# Fitting a minibinder to a phage minor tail protein

How does a small protein cover an oily patch that is ringed with charges? The target here, a minor tail protein from the tailed phages (Caudoviricetes), presents two tryptophans and several smaller nonpolar side chains, bordered by aspartates, glutamates and arginines. Burying nonpolar surface is generally favorable, but stripping water from a charge is costly unless a partner takes its place.

Target sequence: MSLEEVENTRMIRTEHGWIPEPELDPAWPDLVKLRWNAALIRDETGLSVTVHEANYSIGGVQQTGWYSVRLRYGMTSSVSVAHSYDSAWTYLNGIRAGAQAVQNQ

Starting binder, 94 residues: MSEIDEIKDYYYYDDNESEPILLIIKSLFKRVKKSNLDKETKKEAIKILKELKKGFDKLVKKAEKRGDDEGIEDIYDKFMAALYKFYKKYIRKR

The two are predicted to dock like this:
Amino acid sequence: MSLEEVENTRMIRTEHGWIPEPELDPAWPDLVKLRWNAALIRDETGLSVTVHEANYSIGGVQQTGWYSVRLRYGMTSSVSVAHSYDSAWTYLNGIRAGAQAVQNQ
Amino acid sequence: MSEIDEIKDYYYYDDNESEPILLIIKSLFKRVKKSNLDKETKKEAIKILKELKKGFDKLVKKAEKRGDDEGIEDIYDKFMAALYKFYKKYIRKR
């Protein structure tokens, strides 16, 4: 990676060094941005990670802008609690970091 | 038919076209056109995006006619992976 590429490319620190963060179109809806990050994770780690709209209600009123993350790995499968966009993004990055730590064994 | 009733809940998707795959294809198409790739590489990349869009539309229509919700999720996953690999090949190296 050249110095110019580092300055022009957003990078995510991992246990094995830096990798490019996926570029996003700011006009994309939040769900599309999250699904794009999930595609990066699937490609870079092989984990089956998907993102979905979550059912989340306050006082019986369905709330938009909440997401769940499904992870399948080996014999296990999990679905997260509902996350805001920022929380879901951070959760996905944690999955990536954890997967890379295991693969480093 | 019971699936039609479920579609009538609070969302009403009749006018709301928010296809993640098509949005990404549109963004990648724009990025290719503005890139510094040579003319021949741009033509090939644009051809791939057009083929991906056509294939996606066709497969989703087939799955929708059969009511195969599980098949639609598989189609999304496959095309998302193909689009990310396209992005790595033609866009990210810039």

None of these binders has been made or assayed; structures and outcomes alike are computed predictions.

The binder meets the target with its second and fourth helices. Every replacement is in the binder, and each variant is built on and compared with the running best, initially the starting design.

## The nonpolar patch and its charged rim

Problem: Met80 rests against target Arg35, Trp36 and Ala39. If we put aspartate in place of Met80, do we lose affinity?

Solution: Yes, predicted affinity falls steeply, and no reliable complex emerges. A short, charged side chain is probably costly to bury beside tryptophan, even with an arginine nearby.

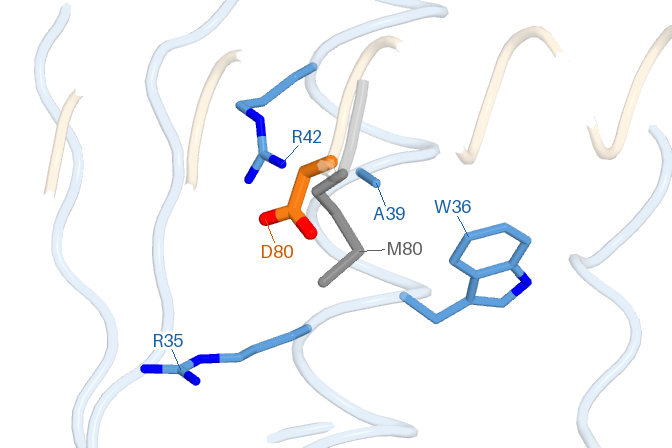
Aspartate (orange) in place of Met80 (gray), overlaid on the earlier pose, with target Arg35, Trp36 and Ala39 (blue). Each close-up shows one of several predicted models, with close polar atoms joined by dashes; the text follows the consensus of the predictions, so the two can differ.

Problem: Leu23, on the second helix, touches target Pro29. With asparagine in place of Leu23, is binding tighter or looser?

Solution: Much looser, by prediction, with no dependable binding position. The proline ring offers a polar amide no hydrogen bond, so a hydrocarbon likely suits it better.

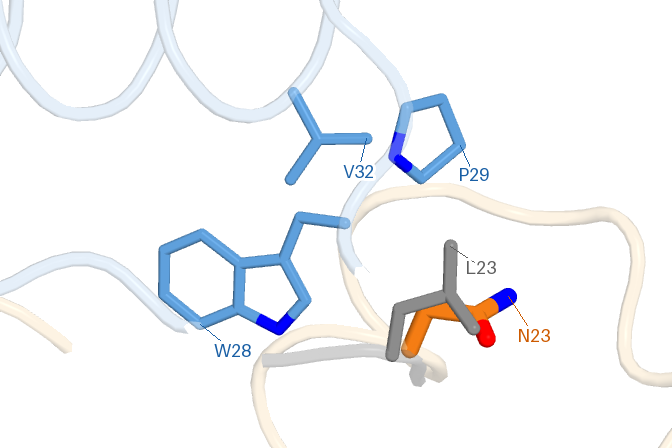
Asparagine in place of Leu23, overlaid on the earlier pose near target Trp28, Pro29 and Val32.

Problem: Lys88 forms a salt bridge with target Asp43. Suppose you could order histidine in place of Lys88: would it bind better or worse?

Solution: Far worse; predicted binding drops and the binder's placement becomes uncertain. Histidine is shorter and mostly neutral, so it probably cannot sustain the bridge.

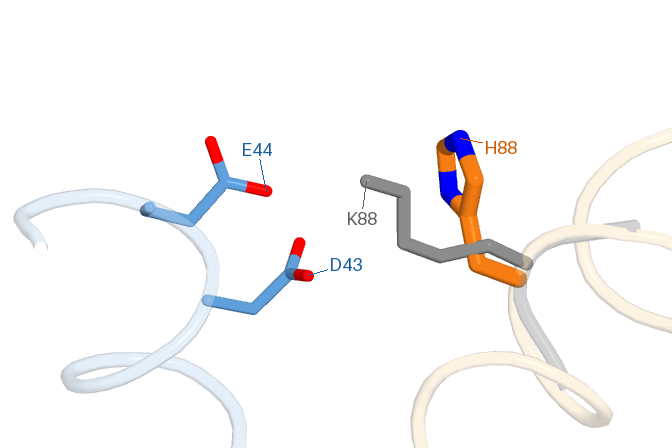
Histidine in place of Lys88, overlaid on the earlier pose near target Asp43 and Glu44.

Problem: Leu23 touches target Pro29, Arg31 pairs with target Glu23, and Arg94 has no steady partner. Do we lose affinity with tryptophan in place of Leu23, glutamine in place of Arg31 and histidine in place of Arg94?

Solution: Yes, computed affinity plunges, leaving no trustworthy structure. Crowding by tryptophan or loss of the salt bridge could be responsible, but this variant cannot separate them.

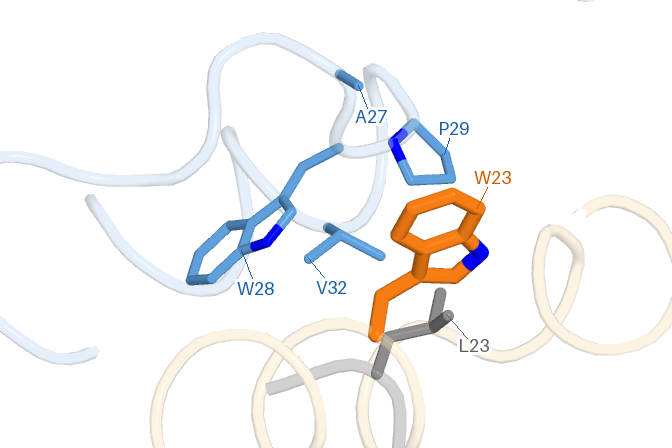
Tryptophan in place of Leu23, with target Trp28, Pro29 and Val32.

Problem: Tyr84 covers target Trp36, Ala39, Leu40 and Asp43, Lys88 pairs with that aspartate, and Arg94 makes no lasting contact. Do leucine in place of Tyr84, arginine in place of Lys88 and glutamine in place of Arg94 tighten or loosen binding?

Solution: They loosen modelled binding greatly. Arg88 bridges target Asp43 and Glu44, but Leu84 misses target Ala39, and Gln94 finds no partner. The binder shifts, losing its Tyr87 hydrogen bond to the backbone of target Glu23 and its Arg92 bridge to target Glu44. A new salt bridge does not guarantee a better interface.

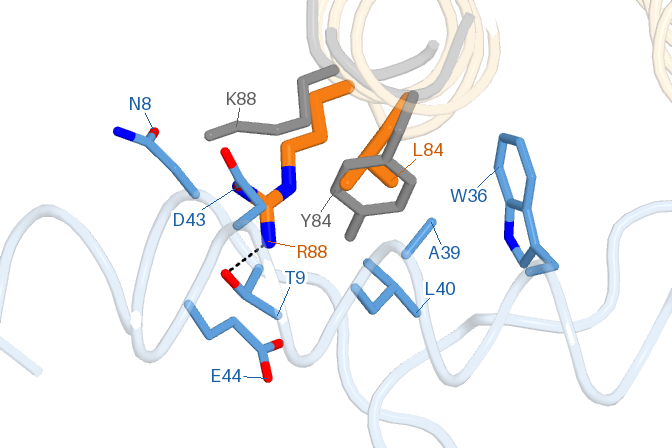
Leucine in place of Tyr84 and arginine in place of Lys88, with target Trp36, Leu40, Asp43 and Glu44.

Problem: Glu3 and Glu64 have no steady target contacts, while Met80 meets target Arg35, Trp36 and Ala39. Is binding better or worse with proline in place of Glu3, lysine in place of Glu64 and phenylalanine in place of Met80?

Solution: Far worse in the prediction, which yields no convincing complex. Proline can disturb a helix, a charge reversal alters electrostatics, and a ring changes packing, so no single replacement can be blamed.

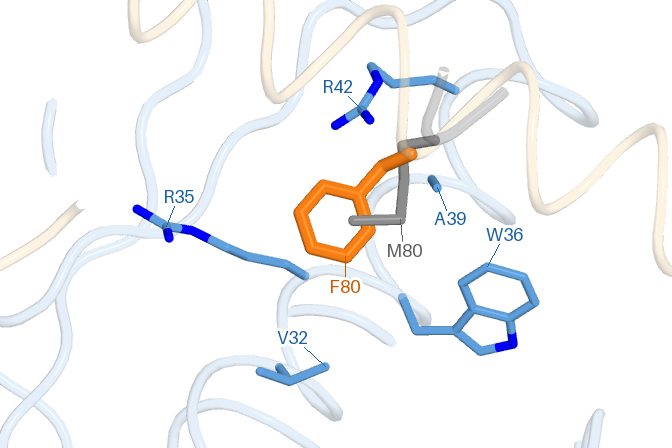
Phenylalanine in place of Met80, with target Val32, Arg35, Trp36 and Ala39.

Problem: If we put valine in place of Leu23, which touches target Pro29, do we lose affinity?

Solution: Yes, expected affinity falls sharply, and the binding geometry is unresolved. Being nonpolar is apparently not enough; valine, one carbon smaller, may fail to fill the space.

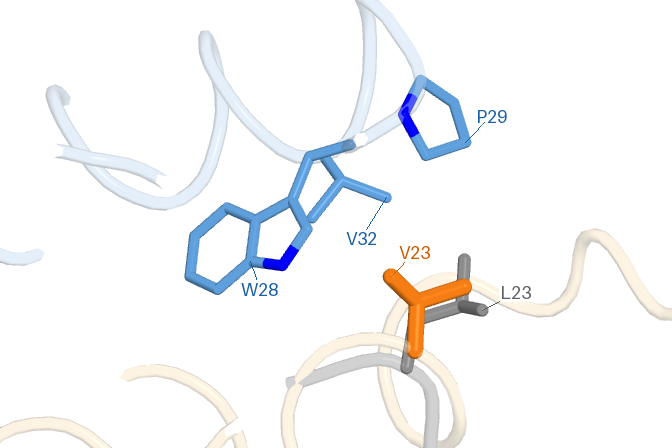
Valine in place of Leu23, with target Trp28, Pro29 and Val32.

Problem: Tyr84 spans target Trp36, Ala39, Leu40 and Asp43. Can you tell whether glutamate in place of Tyr84 binds more tightly or more loosely?

Solution: Much more loosely, by prediction, with no reliable placement. Glutamate removes a broad ring and probably brings negative charge close to target Asp43 and Glu44.

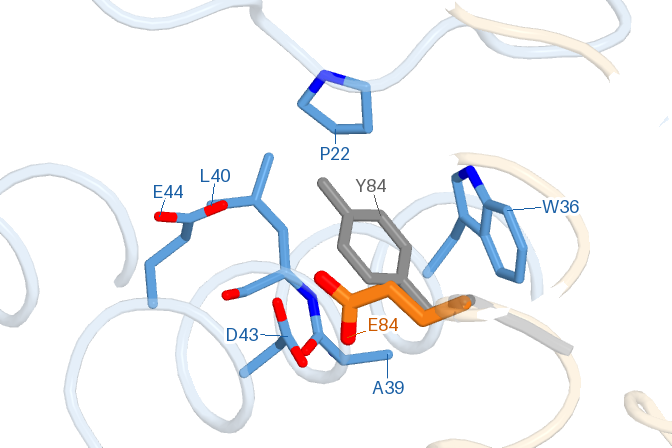
Glutamate in place of Tyr84, overlaid on the earlier pose near target Trp36, Leu40, Asp43 and Glu44.

## The two ends of the fourth helix

Problem: Glu73 only grazes target His52. Would a variant with leucine in place of Glu73 bind better or worse?

Solution: Far worse; computed binding drops. Leu73 has no steady contact, and the binder's distant Tyr87 loses both its hydrogen bond and its packing with target Glu23. The local contacts do not explain so large an effect.

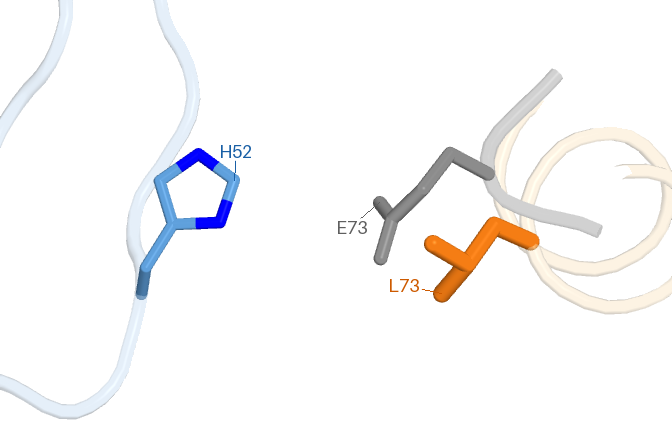
Leucine in place of Glu73, with target His52.

Problem: Glu73 brushes target His52, and Asp77 touches target Thr50. Tyr87 lies against target Glu23 and Trp36, hydrogen bonding to the former's backbone. Do lysine in place of Glu73, serine in place of Asp77 and lysine in place of Tyr87 cost affinity?

Solution: Yes, the predicted loss is large, and the complex is ill defined. Two acids and an aromatic ring disappear together, and any of these changes could matter.

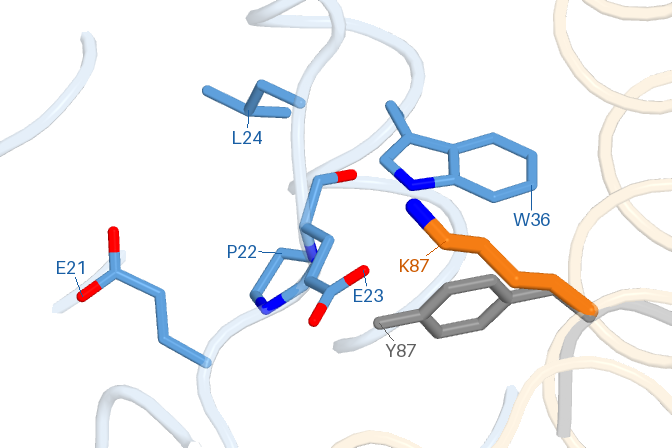
Lysine in place of Tyr87, overlaid on the earlier pose near target Glu23, Leu24 and Trp36.

## Around the target's tryptophans

Problem: Ile24 nestles among target Trp28, Val32 and Trp36. With tryptophan in place of Ile24, is the hold tighter or looser?

Solution: Much looser in the model, which finds no convincing fit. A space already walled by two tryptophans probably lacks room for a third.

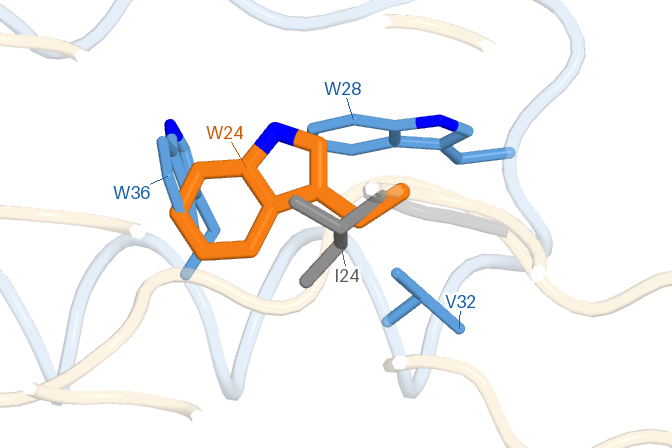
Tryptophan in place of Ile24, overlaid on the earlier pose near target Trp28, Val32 and Trp36.

Problem: Tyr11 has no steady target contact, Ile24 fills that same nook, and Arg31 pairs with target Glu23. Is binding better or worse with aspartate in place of Tyr11, serine in place of Ile24 and phenylalanine in place of Arg31?

Solution: Far worse, by prediction, without a dependable structure. Lost nonpolar packing and a lost salt bridge are both plausible causes, as is a disturbed binder fold.

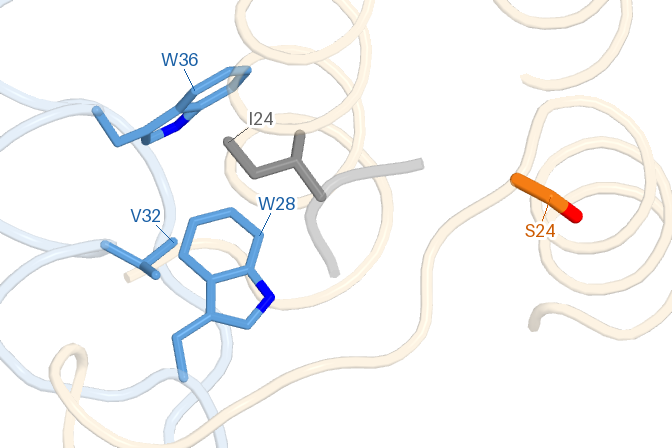
Serine in place of Ile24, overlaid on the earlier pose near target Trp28, Val32 and Trp36.

Problem: Leu83 leans on target Trp36. If we put alanine in place of Leu83, do we lose affinity?

Solution: No, we gain predicted affinity, and this variant becomes the running best. Ala83 still touches target Trp36, although binder Pro20 leaves target Val32 and binder Tyr87 no longer lies against target Glu23. The smaller side chain may let the helix settle more comfortably around the tryptophan.

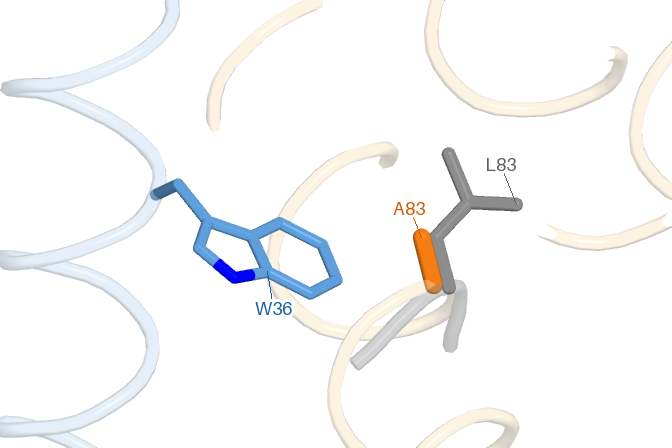
Alanine in place of Leu83, with target Trp36.

Problem: Tyr87 now contacts target Pro22, Leu24 and Trp36. Does tryptophan in place of Tyr87 bind more tightly or more loosely than the running best?

Solution: More loosely, in the prediction, so tyrosine stays. Trp87 keeps target Leu24 and Trp36 but loses Pro22, and binder Tyr84 parts from target Ala39. In these surroundings, the larger ring may disturb neighboring packing.

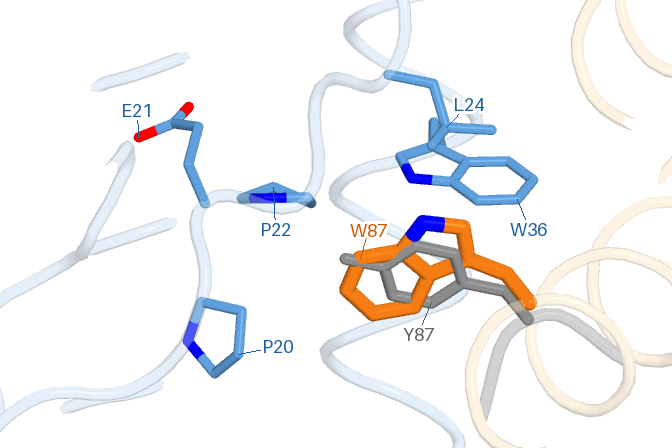
Tryptophan in place of Tyr87, with target Pro22, Leu24 and Trp36.

Problem: Met80 now lies against target Val32, Arg35 and Trp36. If you ordered phenylalanine in place of Met80, with no other change, would you expect better or worse binding?

Solution: Better; predicted binding improves, and Phe80 joins Ala83 in the running best. The ring meets the same three residues, and binder Glu73 gains a backbone hydrogen bond with target Arg35. A flat, rigid side chain probably fills this surface well. Its earlier poor showing may reflect the accompanying replacements or the presence of Leu83.

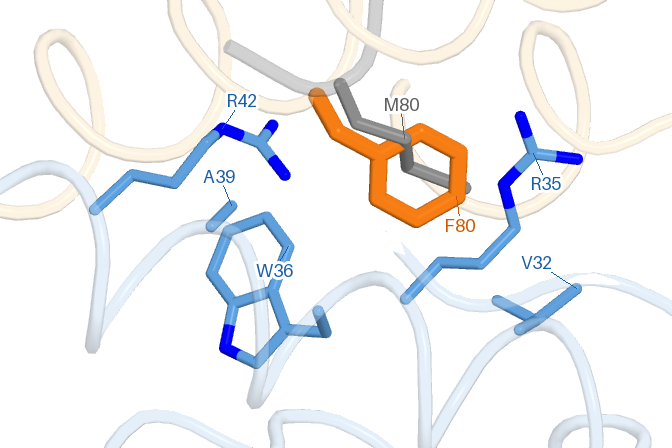
Phenylalanine in place of Met80, with target Val32, Arg35 and Trp36.

## The interface and its outskirts

Problem: Arg66, on the third helix, has no steady target contact. Do we lose affinity with glutamate in place of Arg66?

Solution: No, computed affinity is roughly kept, and the running best is unchanged. Glu66 also lacks a partner. Binder Ser27, Leu28 and Arg31 lose touch with target Leu24, suggesting that those contacts contribute little.

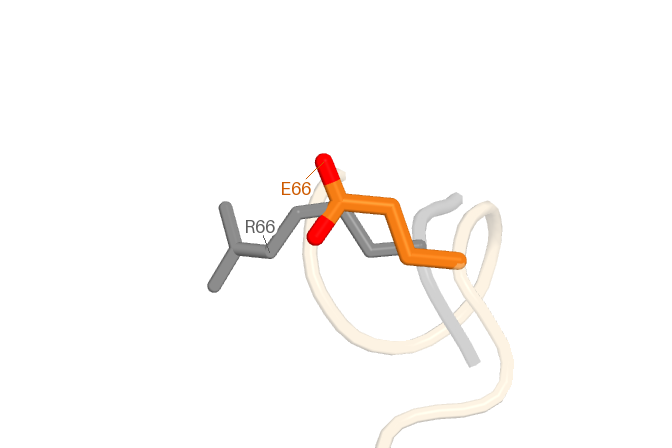
Glutamate in place of Arg66, with no target residue near enough to draw.

Problem: Phe80 covers target Val32, Arg35 and Trp36. Is binding tighter or looser with isoleucine in place of Phe80?

Solution: Looser, by prediction, so phenylalanine stays. Ile80 retains target Arg35 and Trp36 but misses Val32. Binder Glu73 loses its hydrogen bond with target Arg35, and binder Asp77 loses its salt bridge to that arginine and its contact with target Thr50. The smaller, branched side chain may support this network less well.

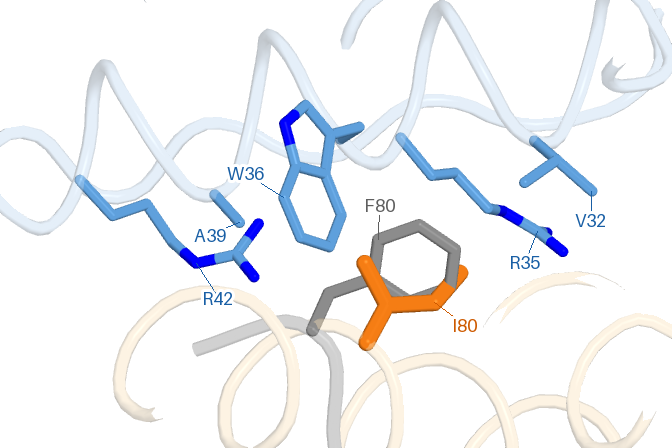
Isoleucine in place of Phe80, with target Val32, Arg35 and Trp36.

Problem: Leu23 touches target Pro29; Ile24 meets target Trp28, Val32 and Trp36; Tyr87 meets target Leu24 and Trp36. Is binding better or worse with isoleucine in place of Leu23, valine in place of Ile24 and tryptophan in place of Tyr87?

Solution: Better; modelled binding improves, and all three replacements are carried forward. Ile23 spans target Trp28, Pro29 and Val32, Val24 touches only target Trp28, and Trp87 meets target Glu23 and Trp36. Binder Ser27, Leu28 and Arg31 let go of target Leu24. Since Trp87 alone is unfavorable in an earlier background, the side chains may be adjusting to one another, but none can claim the credit.

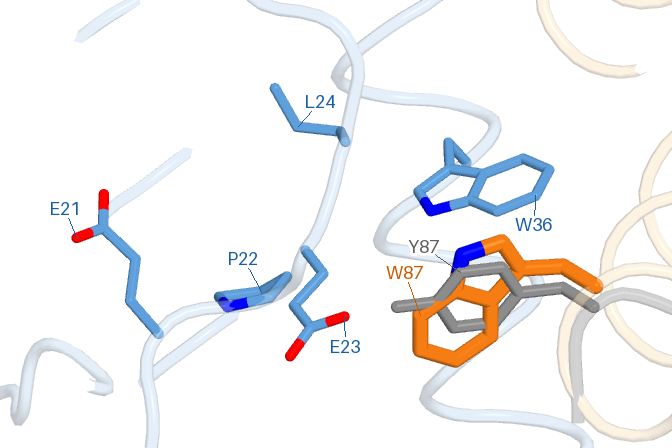
Tryptophan in place of Tyr87, with target Glu23, Leu24 and Trp36.

Problem: Ser18 sits in a loop with no lasting target contact. If we put asparagine in place of Ser18, do we lose affinity?

Solution: No, predicted affinity is about the same, and serine is retained. Asn18 likewise has no steady partner, which probably explains why this mild polar exchange matters little.

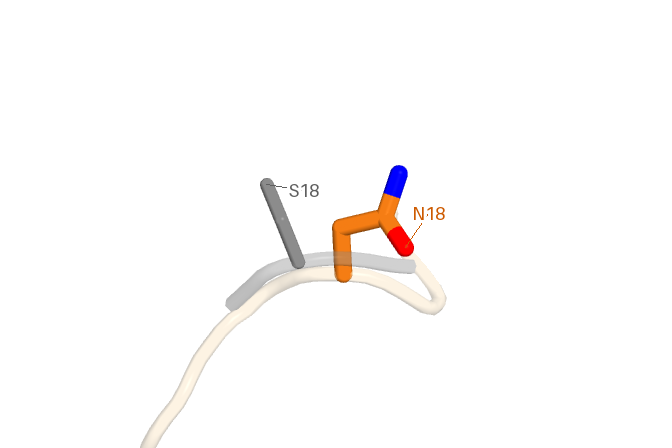
Asparagine in place of Ser18, with no target residue near enough to draw.

## The whole interface

The overall best design carries Ile23, Val24, Phe80, Ala83 and Trp87. It is predicted to bind far better than the start, with a confidently modelled interface.

Final sequence: MSEIDEIKDYYYYDDNESEPILIVIKSLFKRVKKSNLDKETKKEAIKILKELKKGFDKLVKKAEKRGDDEGIEDIYDKFFAAAYKFWKKYIRKR

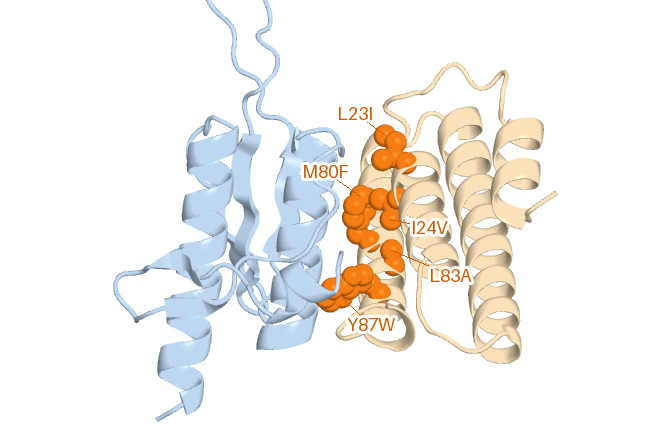
The final complex, with the target pale blue, the binder pale orange and side chains that differ from the start as orange spheres.

The predictions favor a carefully sized nonpolar core. Around target Trp36, they prefer phenylalanine at binder position 80, tyrosine at 84, a small alanine at 83 and an aromatic ring at 87, where tryptophan is favored only alongside other replacements. Toward target Trp28, Pro29 and Val32, they favor medium aliphatic side chains at binder positions 23 and 24, with isoleucine and valine paired in the best design.

At the rim, the favored design matches charges: binder Lys88 with target Asp43, and binder Glu73 with target Arg35. Binder Ser27 adds hydrogen bonds to target Asp25 and Trp28, and binder Tyr84 adds one to target Glu44.

In the binder, the predictions argue against acids at 80 or 84, asparagine or valine at 23, tryptophan at 24, and giving up the charge at 73 or 88.